# Swapping side chains on a minibinder against CdiI

The target is the CdiI immunity protein domain-containing protein from Luteitalea sp.

Target sequence: MRSRKARTQGKRRRAKPVLVAVFPELTQVLQGYLHEDFGIEHGSAHEAIAAYRADASDEERARFNREVGRFLRMVHGARISAIRRILARDFRSAWAPRSVAELRSVLFDREDESKSL

Starting binder, a 92-residue minibinder: MSEEEEELLRDIKEAMRILEERAERILEYEPSGEIVDTIEFIRRALRGTSLKQALRDLRKIKYLFWKLGIEPPEIEEVLKKRREFYKRIKSQ

Folding the sequences together gives this model.
């Protein structure tokens, strides 16, 4: 008798396939620009995102901006260490932002979120 | 462009050609829109003449194969050569 597929409602250990599927453009940027050599290739995380925005079409940039907004809402209130784990484990990015302010600054490609204060 | 950069561009293009052939074989056995899009992207990337763009394109190809469950060693070999070249220049 062939085994049926397990129907265990066990605890989910990871959400990798869900996050990648929900954030396709953000994943492409985090892997393709904020990769392990981004310092050599681009200089900084800001410059890596600037390079993406220069390479991208208007439609790709619009998708990226929507996905960044959704991602930042999803991680709202999380500690930066938890966000770093999500970036490293689920998105396989080499970028480890030091703070939520840096996270927002880089992903929005804005000089400084603090200037608005 | 320096002779070393021209050599790196040739190495990138060779990796891209190998990966185009691999993607075409995958298309034969397991057709999908993702594999068609991957092939089309590689073909477009092969027409480029800029080292900077070729490196970015190679990163996107790596991502596209990763979505297919594949991590091709040809890309890592080229990226390793770039790292070694860059370290040599920086260390003087």
């Amino acid at each position: 008798m062939r085994s049926r597929k397990a129907r265990t409602q066990g605890k989910r250990r990871r959400a990798k396939p869900v996050l990648v599927a929900v954030f396709p453009e953000l994943t492409q940027v985090l892997q393709g620009y904020l990769h392990e050599d981004f310092g050599i290739e681009h200089g900084s995380a800001h410059e890596a995102i600037a390079a993406y925005r220069a390479d991208a079409s208007d439609e790709e940039r619009a998708r990226f901006n929507r996905e960044v907004g959704r991602f930042l809402r999803m991680v709202h209130g999380a500690r930066i260490s938890a966000i770093r784990r999500i970036l490293a484990r689920d998105f396989r990015s080499a970028w480890a932002p030091r703070s939520v302010a840096e996270l927002r600054s880089v992903l929005f490609d804005r000089e400084d979120e603090s200037k608005s204060l | 462009m320096s002779e070393e950069e021209e050599e790196l561009l040739r190495d990138i293009k060779e990796a891209m050609r190998i990966l185009e052939e691999r993607a075409e074989r995958i298309l034969e056995y397991e057709p999908s829109g993702e594999i068609v899009d991957t092939i089309e992207f590689i073909r477009r990337a092969l027409r480029g003449t800029s080292l900077k763009q070729a490196l970015r394109d190679l990163r996107k190809i790596k991502y596209l194969f990763w979505k297919l469950g594949i991590e091709p060693p040809e890309i890592e070999e080229v990226l390793k050569k770039r790292r070694e070249f860059y370290k040599r220049i920086k260390s003087q």

Every structure and binding outcome here comes from prediction, and none has been measured.

## R82F

With R82F, the binder is predicted to grip the target more tightly than the starting design does. In the binder's fourth helix, R82 only grazes target I40 and E41. Phenylalanine settles against both, and binder Y86 gains a hydrogen bond to the I40 backbone. A flat, nonpolar ring probably covers this patch better than a flexible, charged side chain. This mutant becomes the baseline, the design that later swaps build on and are compared with.

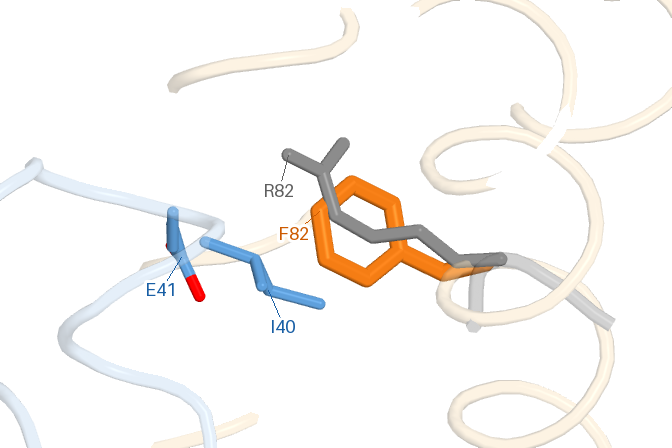
R82F beside target I40 and E41, with the old side chain in gray, the new one in orange and target residues in blue. Each close-up shows one of several predicted models, with close polar atoms joined by dashes; the discussion ignores those that don't recur across predictions.

## Y63K

Swapping in Y63K makes the predicted hold on the target far looser. Y63, in the binder's third helix, lies across target T27, Q28 and Q31. With lysine there, no reliable bound arrangement emerges, so there are no new contacts to inspect. The likely cost is losing a broad ring that rests on the target helix. The baseline keeps Y63.

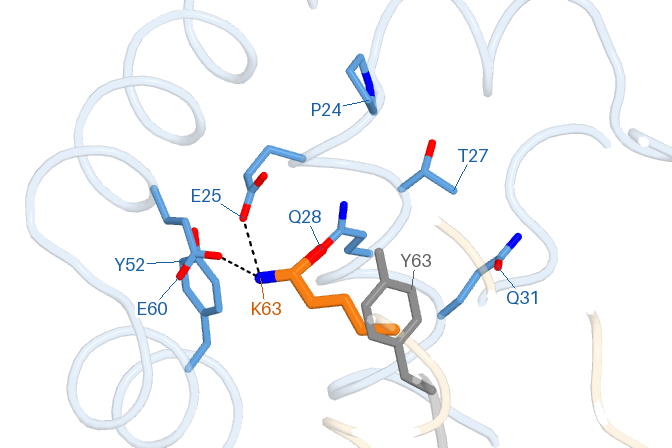
Y63K with nearby target residues, including T27, Q28 and Q31.

## W66Y/E71V

Predicted binding falls after W66Y/E71V. The binder's third-helix W66 nestles against target V20, Q31 and R92, while its loop residue E71 forms a salt bridge with R92. Tyrosine keeps Q31 and hydrogen-bonds to the backbone of target A15, valine makes no lasting contact, and the binder repositions. Either the smaller ring or the missing charge could be responsible. Neither swap is kept.

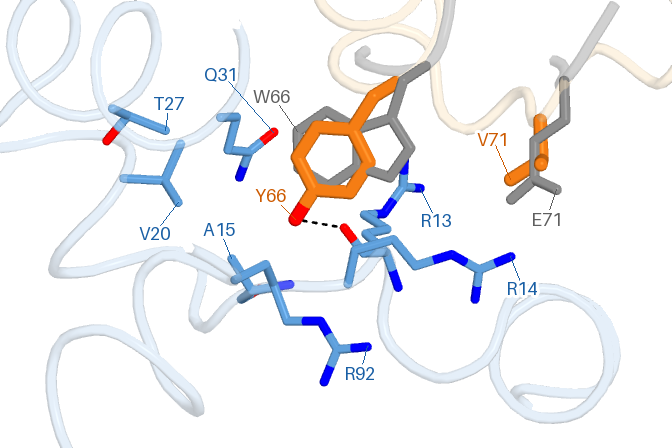
W66Y/E71V near target A15, V20, Q31 and R92.

## R83Y

Computed affinity is about the same after R83Y. From the binder's fourth helix, R83 forms salt bridges with target E36 and D37 and leans on D37 and I40. Tyrosine gives up the charge pairing but stays against D37 and hydrogen-bonds to target E41. Elsewhere, binder W66 reaches target T27, while binder K62 loses a salt bridge to target E36. Gains and losses seem to cancel, and the baseline retains R83.

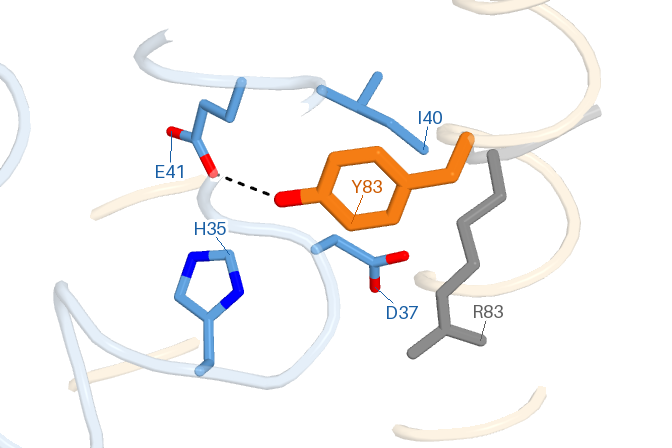
R83Y near target D37, I40 and E41, with the old binder laid onto the new pose.

## R83N

Compared with the baseline, the R83N mutant shows a loss of predicted affinity. Asparagine still touches target D37, but the salt bridges and the I40 contact disappear, and the binder sits differently. Since tyrosine is tolerated, positive charge is apparently dispensable here. Asparagine may simply be too short to make up for it. R83 stays.

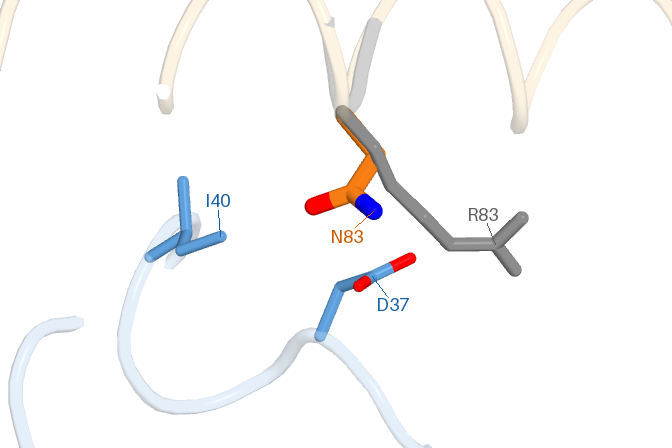
R83N near target D37 and I40, with the old binder laid onto the new pose.

## Y63F/F85L

The Y63F/F85L mutant is expected to bind more tightly. Phenylalanine at binder position 63 covers target T27, Q28 and Q31 just as tyrosine does, suggesting that the ring matters more than the hydroxyl. Position 85, in the fourth helix, makes no consistent target contact with either side chain. Binder W66 picks up target P17, although other contacts, with target I40 and E41, drop away. The credit cannot be divided between the swaps, and both enter the baseline.

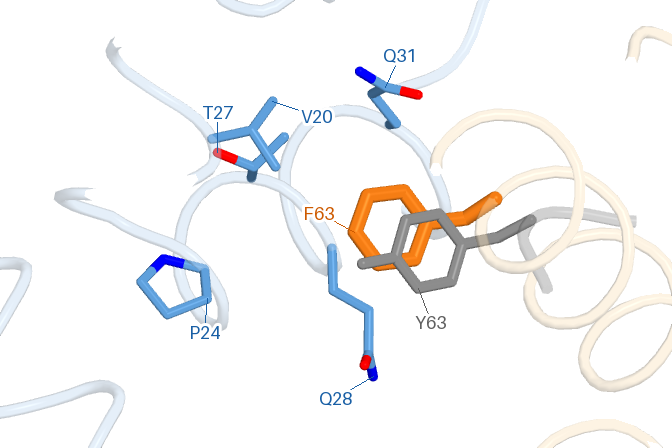
Y63F alongside target P24, T27, Q28 and Q31.

## R59N/L68F

R59N/L68F greatly loosens the modelled hold. The binder's third-helix R59 rests on target G32 and H35, hydrogen-bonds to H35 and forms salt bridges with E36 and D37. Asparagine keeps H35 and adds a hydrogen bond to target E41, but cannot pair charges with the acidic loop. That is a plausible cause, though L68F in the same helix could act indirectly, since neither residue there engages the target. Both swaps are dropped.

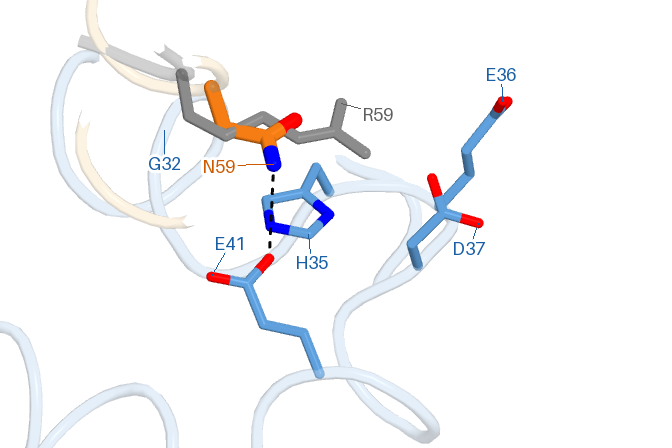
R59N among target G32, H35, E36, D37 and E41.

## L55F/I70T

Binding after L55F/I70T is predicted to be much weaker. Binder L55, in the third helix, only brushes target E41, and binder I70, in a loop, only brushes target R13. Neither replacement holds a contact. Binder R56 also leaves target H42, and binder F82 leaves target I40. The original contacts look too slight to explain the drop, so these residues may help position their neighbors. The baseline is unchanged.

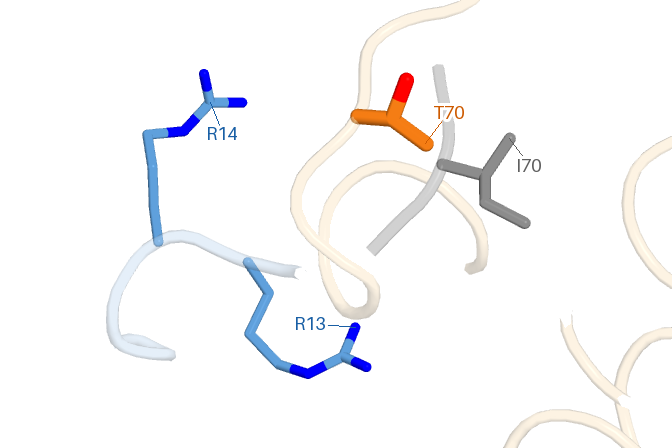
I70T near target R13 and R14.

## F63Y/F82Y

Predicted affinity drops sharply after F63Y/F82Y. Each swap adds a hydroxyl to a binder ring. Y63 keeps target T27 and Q31 but loses Q28, while Y82 keeps target I40 but loses E41. The added polar groups may prevent the rings from seating as closely, though their separate effects are unknown. Both phenylalanines stay.

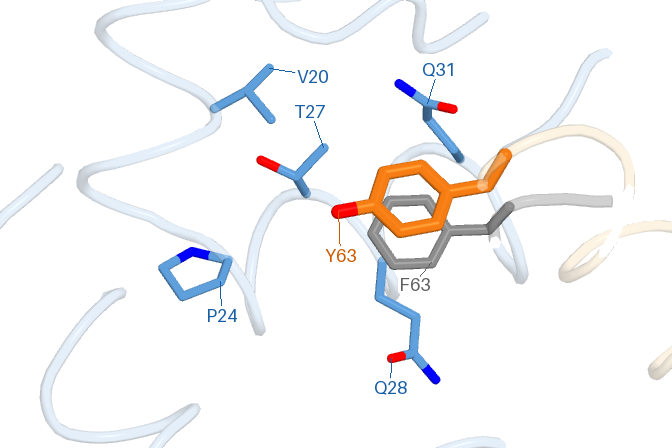
F63Y beside target T27, Q28 and Q31.

## E34A/F63I

Relative to the baseline, E34A/F63I shows lower computed affinity. Alanine removes a salt bridge between E34, in the binder's second helix, and target K16. Isoleucine at binder position 63 still meets target Q28 and Q31 but misses T27, as might be expected when a compact, branched side chain replaces a ring. Either loss could matter, and neither swap is carried forward.

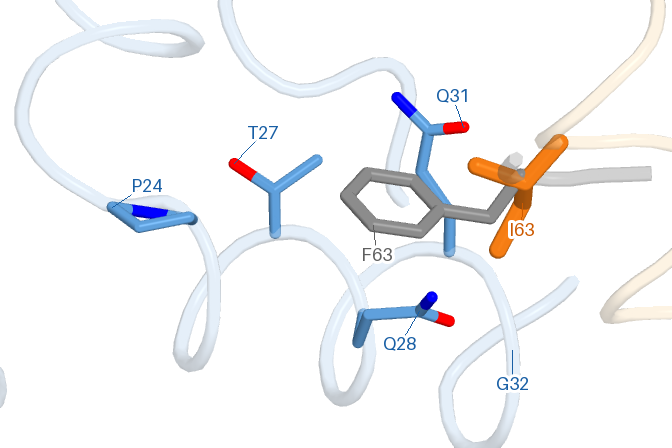
F63I beside target T27, Q28 and Q31.

## K87L

With K87L, the binder is predicted to bind about as well as the baseline. Neither lysine nor leucine at this fourth-helix position keeps in touch with the target. An added nonpolar side chain presumably has little to offer without a surface to cover. K87 is retained.

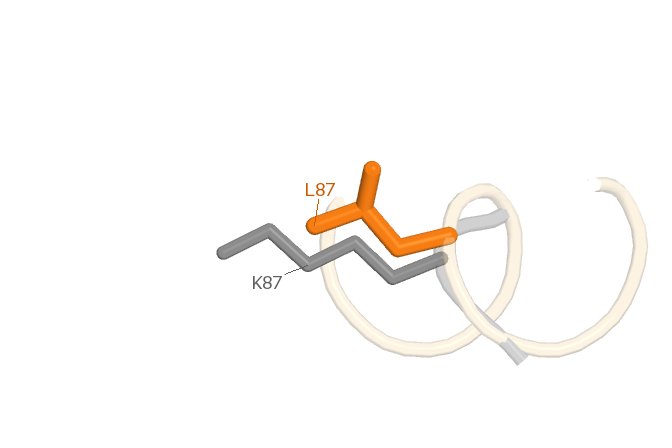
K87L, with no target residue close enough to be drawn.

## F82I

F82I loosens the predicted hold. Binder F82 lies against target I40 and E41, whereas isoleucine keeps neither contact. Binder L55 and R59 pick up E41, but binder R56 loses target H42. Because isoleucine is also nonpolar, the result suggests that this site needs the reach and flat face of the ring as well. F82 stays.

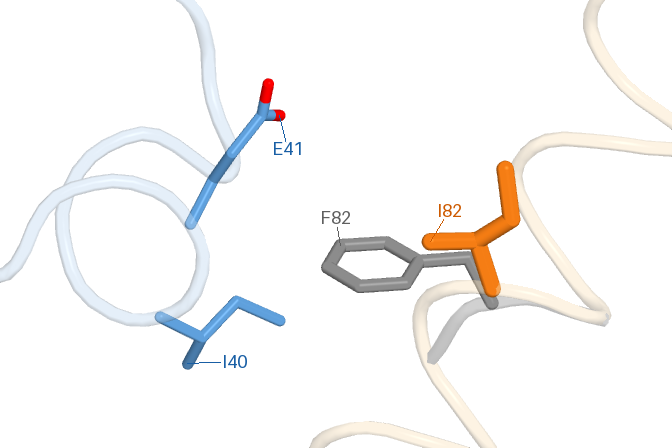
F82I next to target I40 and E41.

## K60R/W66Y

Modelled binding is greatly reduced after K60R/W66Y. At position 60 in the binder's third helix, lysine and arginine both just skim target Q28. The visible change is at binder position 66: tryptophan fits against target P17, V20, Q31 and R92, while tyrosine loses P17 and only grazes the rest, along with R13. The smaller ring may underfill the site, but W66Y is never tested alone and K60R could contribute. Both are set aside.

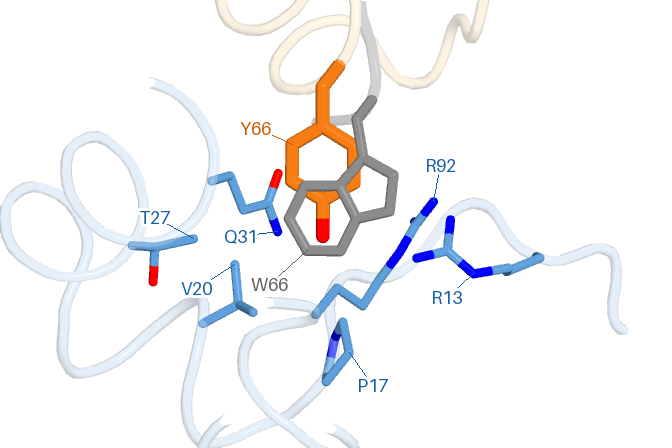
W66Y among target P17, V20, Q31 and R92.

## K60S

Expected affinity is far lower after K60S. Serine gives up lysine's faint contact with target Q28, and the binder moves, with its R59 leaving target G32 and its W66 leaving target P17. So light a contact hardly explains so large a loss. Lysine's length or charge may help orient the helix. The baseline keeps K60.

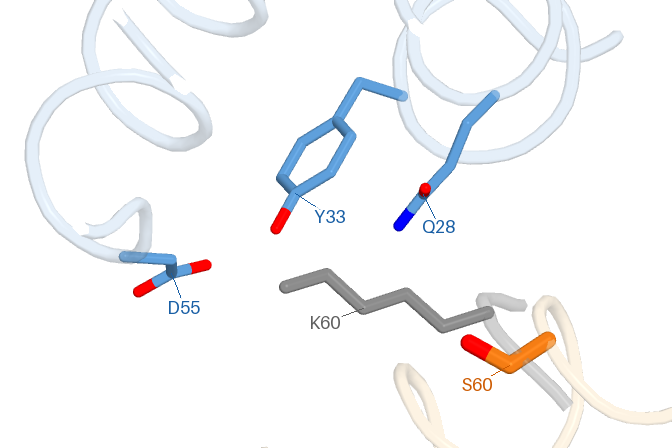
K60S with target Q28, Y33 and D55.

## K60E/E71A

Against the baseline, K60E/E71A shows a large loss of predicted affinity. Glutamate at binder position 60 loses target Q28, while binder position 71 has no stable contact before or after its swap. The binder settles differently, separating its R56 from target H42 and D55 and its W66 from target V20. A negative charge may suit this acidic part of the target poorly, though E71A could share the blame. Neither swap is kept.

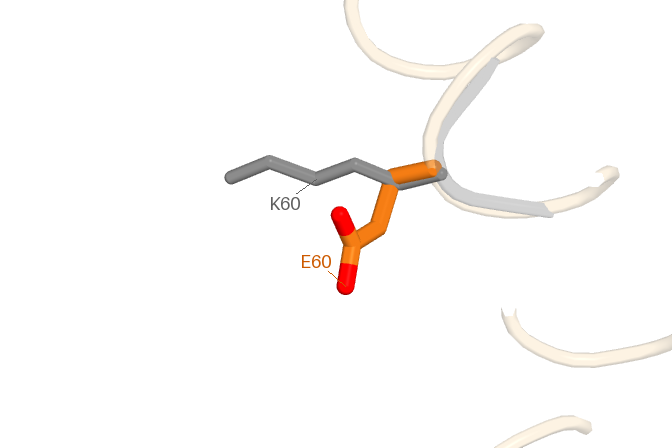
K60E with the old binder laid onto the new pose and no target residue near enough to be drawn.

## R56V/F82V

The R56V/F82V mutant is predicted to bind far more loosely. The binder's third-helix R56 rests against target H42 and D55 and forms a salt bridge with D55. Valine trades these for contact with target Y33. At binder position 82, valine loses target I40 and scarcely reaches E41. The binder also moves, and its W66 lets go of target P17 and Q31. Shortening both side chains probably removes support at separate sites, and both swaps are discarded.

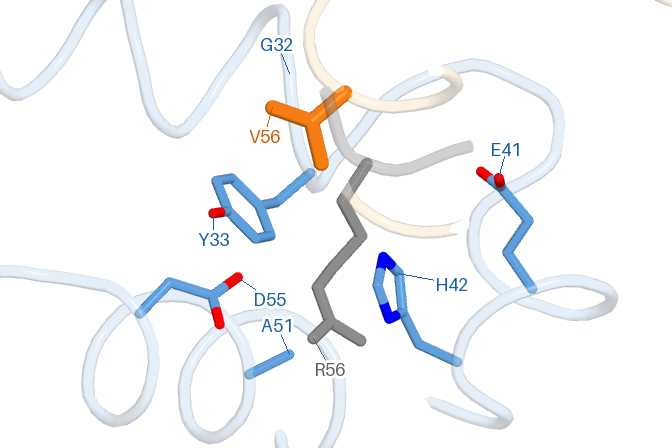
R56V among target Y33, H42 and D55.

## Q53K/L68M

Q53K/L68M tightens the predicted hold. In the binder's third helix, Q53 only skims target D55, whereas lysine lies against it. A long, positive side chain plausibly suits that acidic neighbor, although no salt bridge appears between them. Binder position 68 stays clear of the target as either leucine or methionine, so any contribution from it is probably indirect. The pair is tested only together, and both swaps join the baseline.

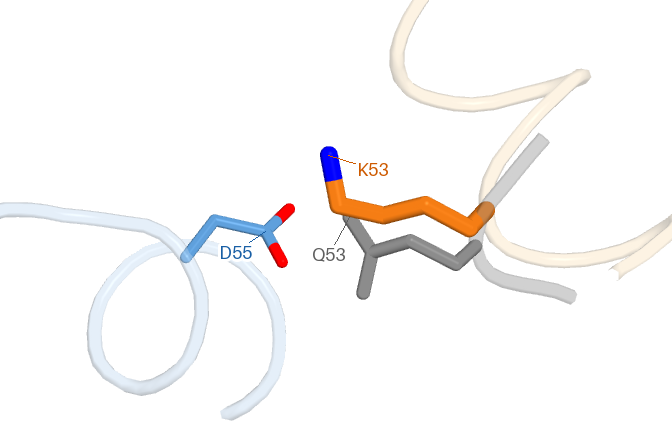
Q53K beside target D55.

## The resulting design

The best design overall carries Q53K/Y63F/L68M/R82F/F85L. It is predicted to bind far better than the starting binder, and its interface is modelled with confidence.

Final binder: MSEEEEELLRDIKEAMRILEERAERILEYEPSGEIVDTIEFIRRALRGTSLKKALRDLRKIKFLFWKMGIEPPEIEEVLKKFRELYKRIKSQ

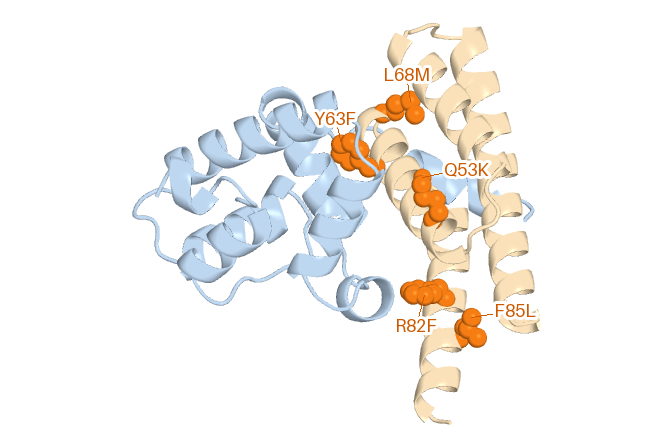
The whole final complex, with the target in pale blue, the binder in pale orange and side chains that differ from the start as orange spheres.

## What this target wants from a binder

The predictions favor an interface built on the binder's third and fourth helices, with aromatic rings at three sites. Binder F63 covers target T27, Q28 and Q31, binder W66 fits among target P17, V20, Q31 and R92, and binder F82 covers target I40 and E41, with binder Y86 also on I40. The case for F82 is the clearest, because single swaps show it beating both arginine and isoleucine.

Long, positive side chains are favored opposite the target's acidic residues. Binder K53 and R56 meet target D55, and binder R59 and R83 pair with target E36 and D37, although tyrosine serves about as well at 83. In the final model, binder K60 lies against target Q28 and forms a salt bridge with target E60, which may help explain its sensitivity, though arginine's mutant fares badly too. The charges are reversed at binder E71, which pairs with target R12 and R92.

On the binder, the predictions argue against lysine at 63, serine at 60, isoleucine at 82 and asparagine at 83. Evidence from paired swaps also cautions against shortening R56 or R59, shrinking W66, adding hydroxyls to both F63 and F82, or changing L55 and I70 together. Even a residue that hardly meets the target can prove costly to replace.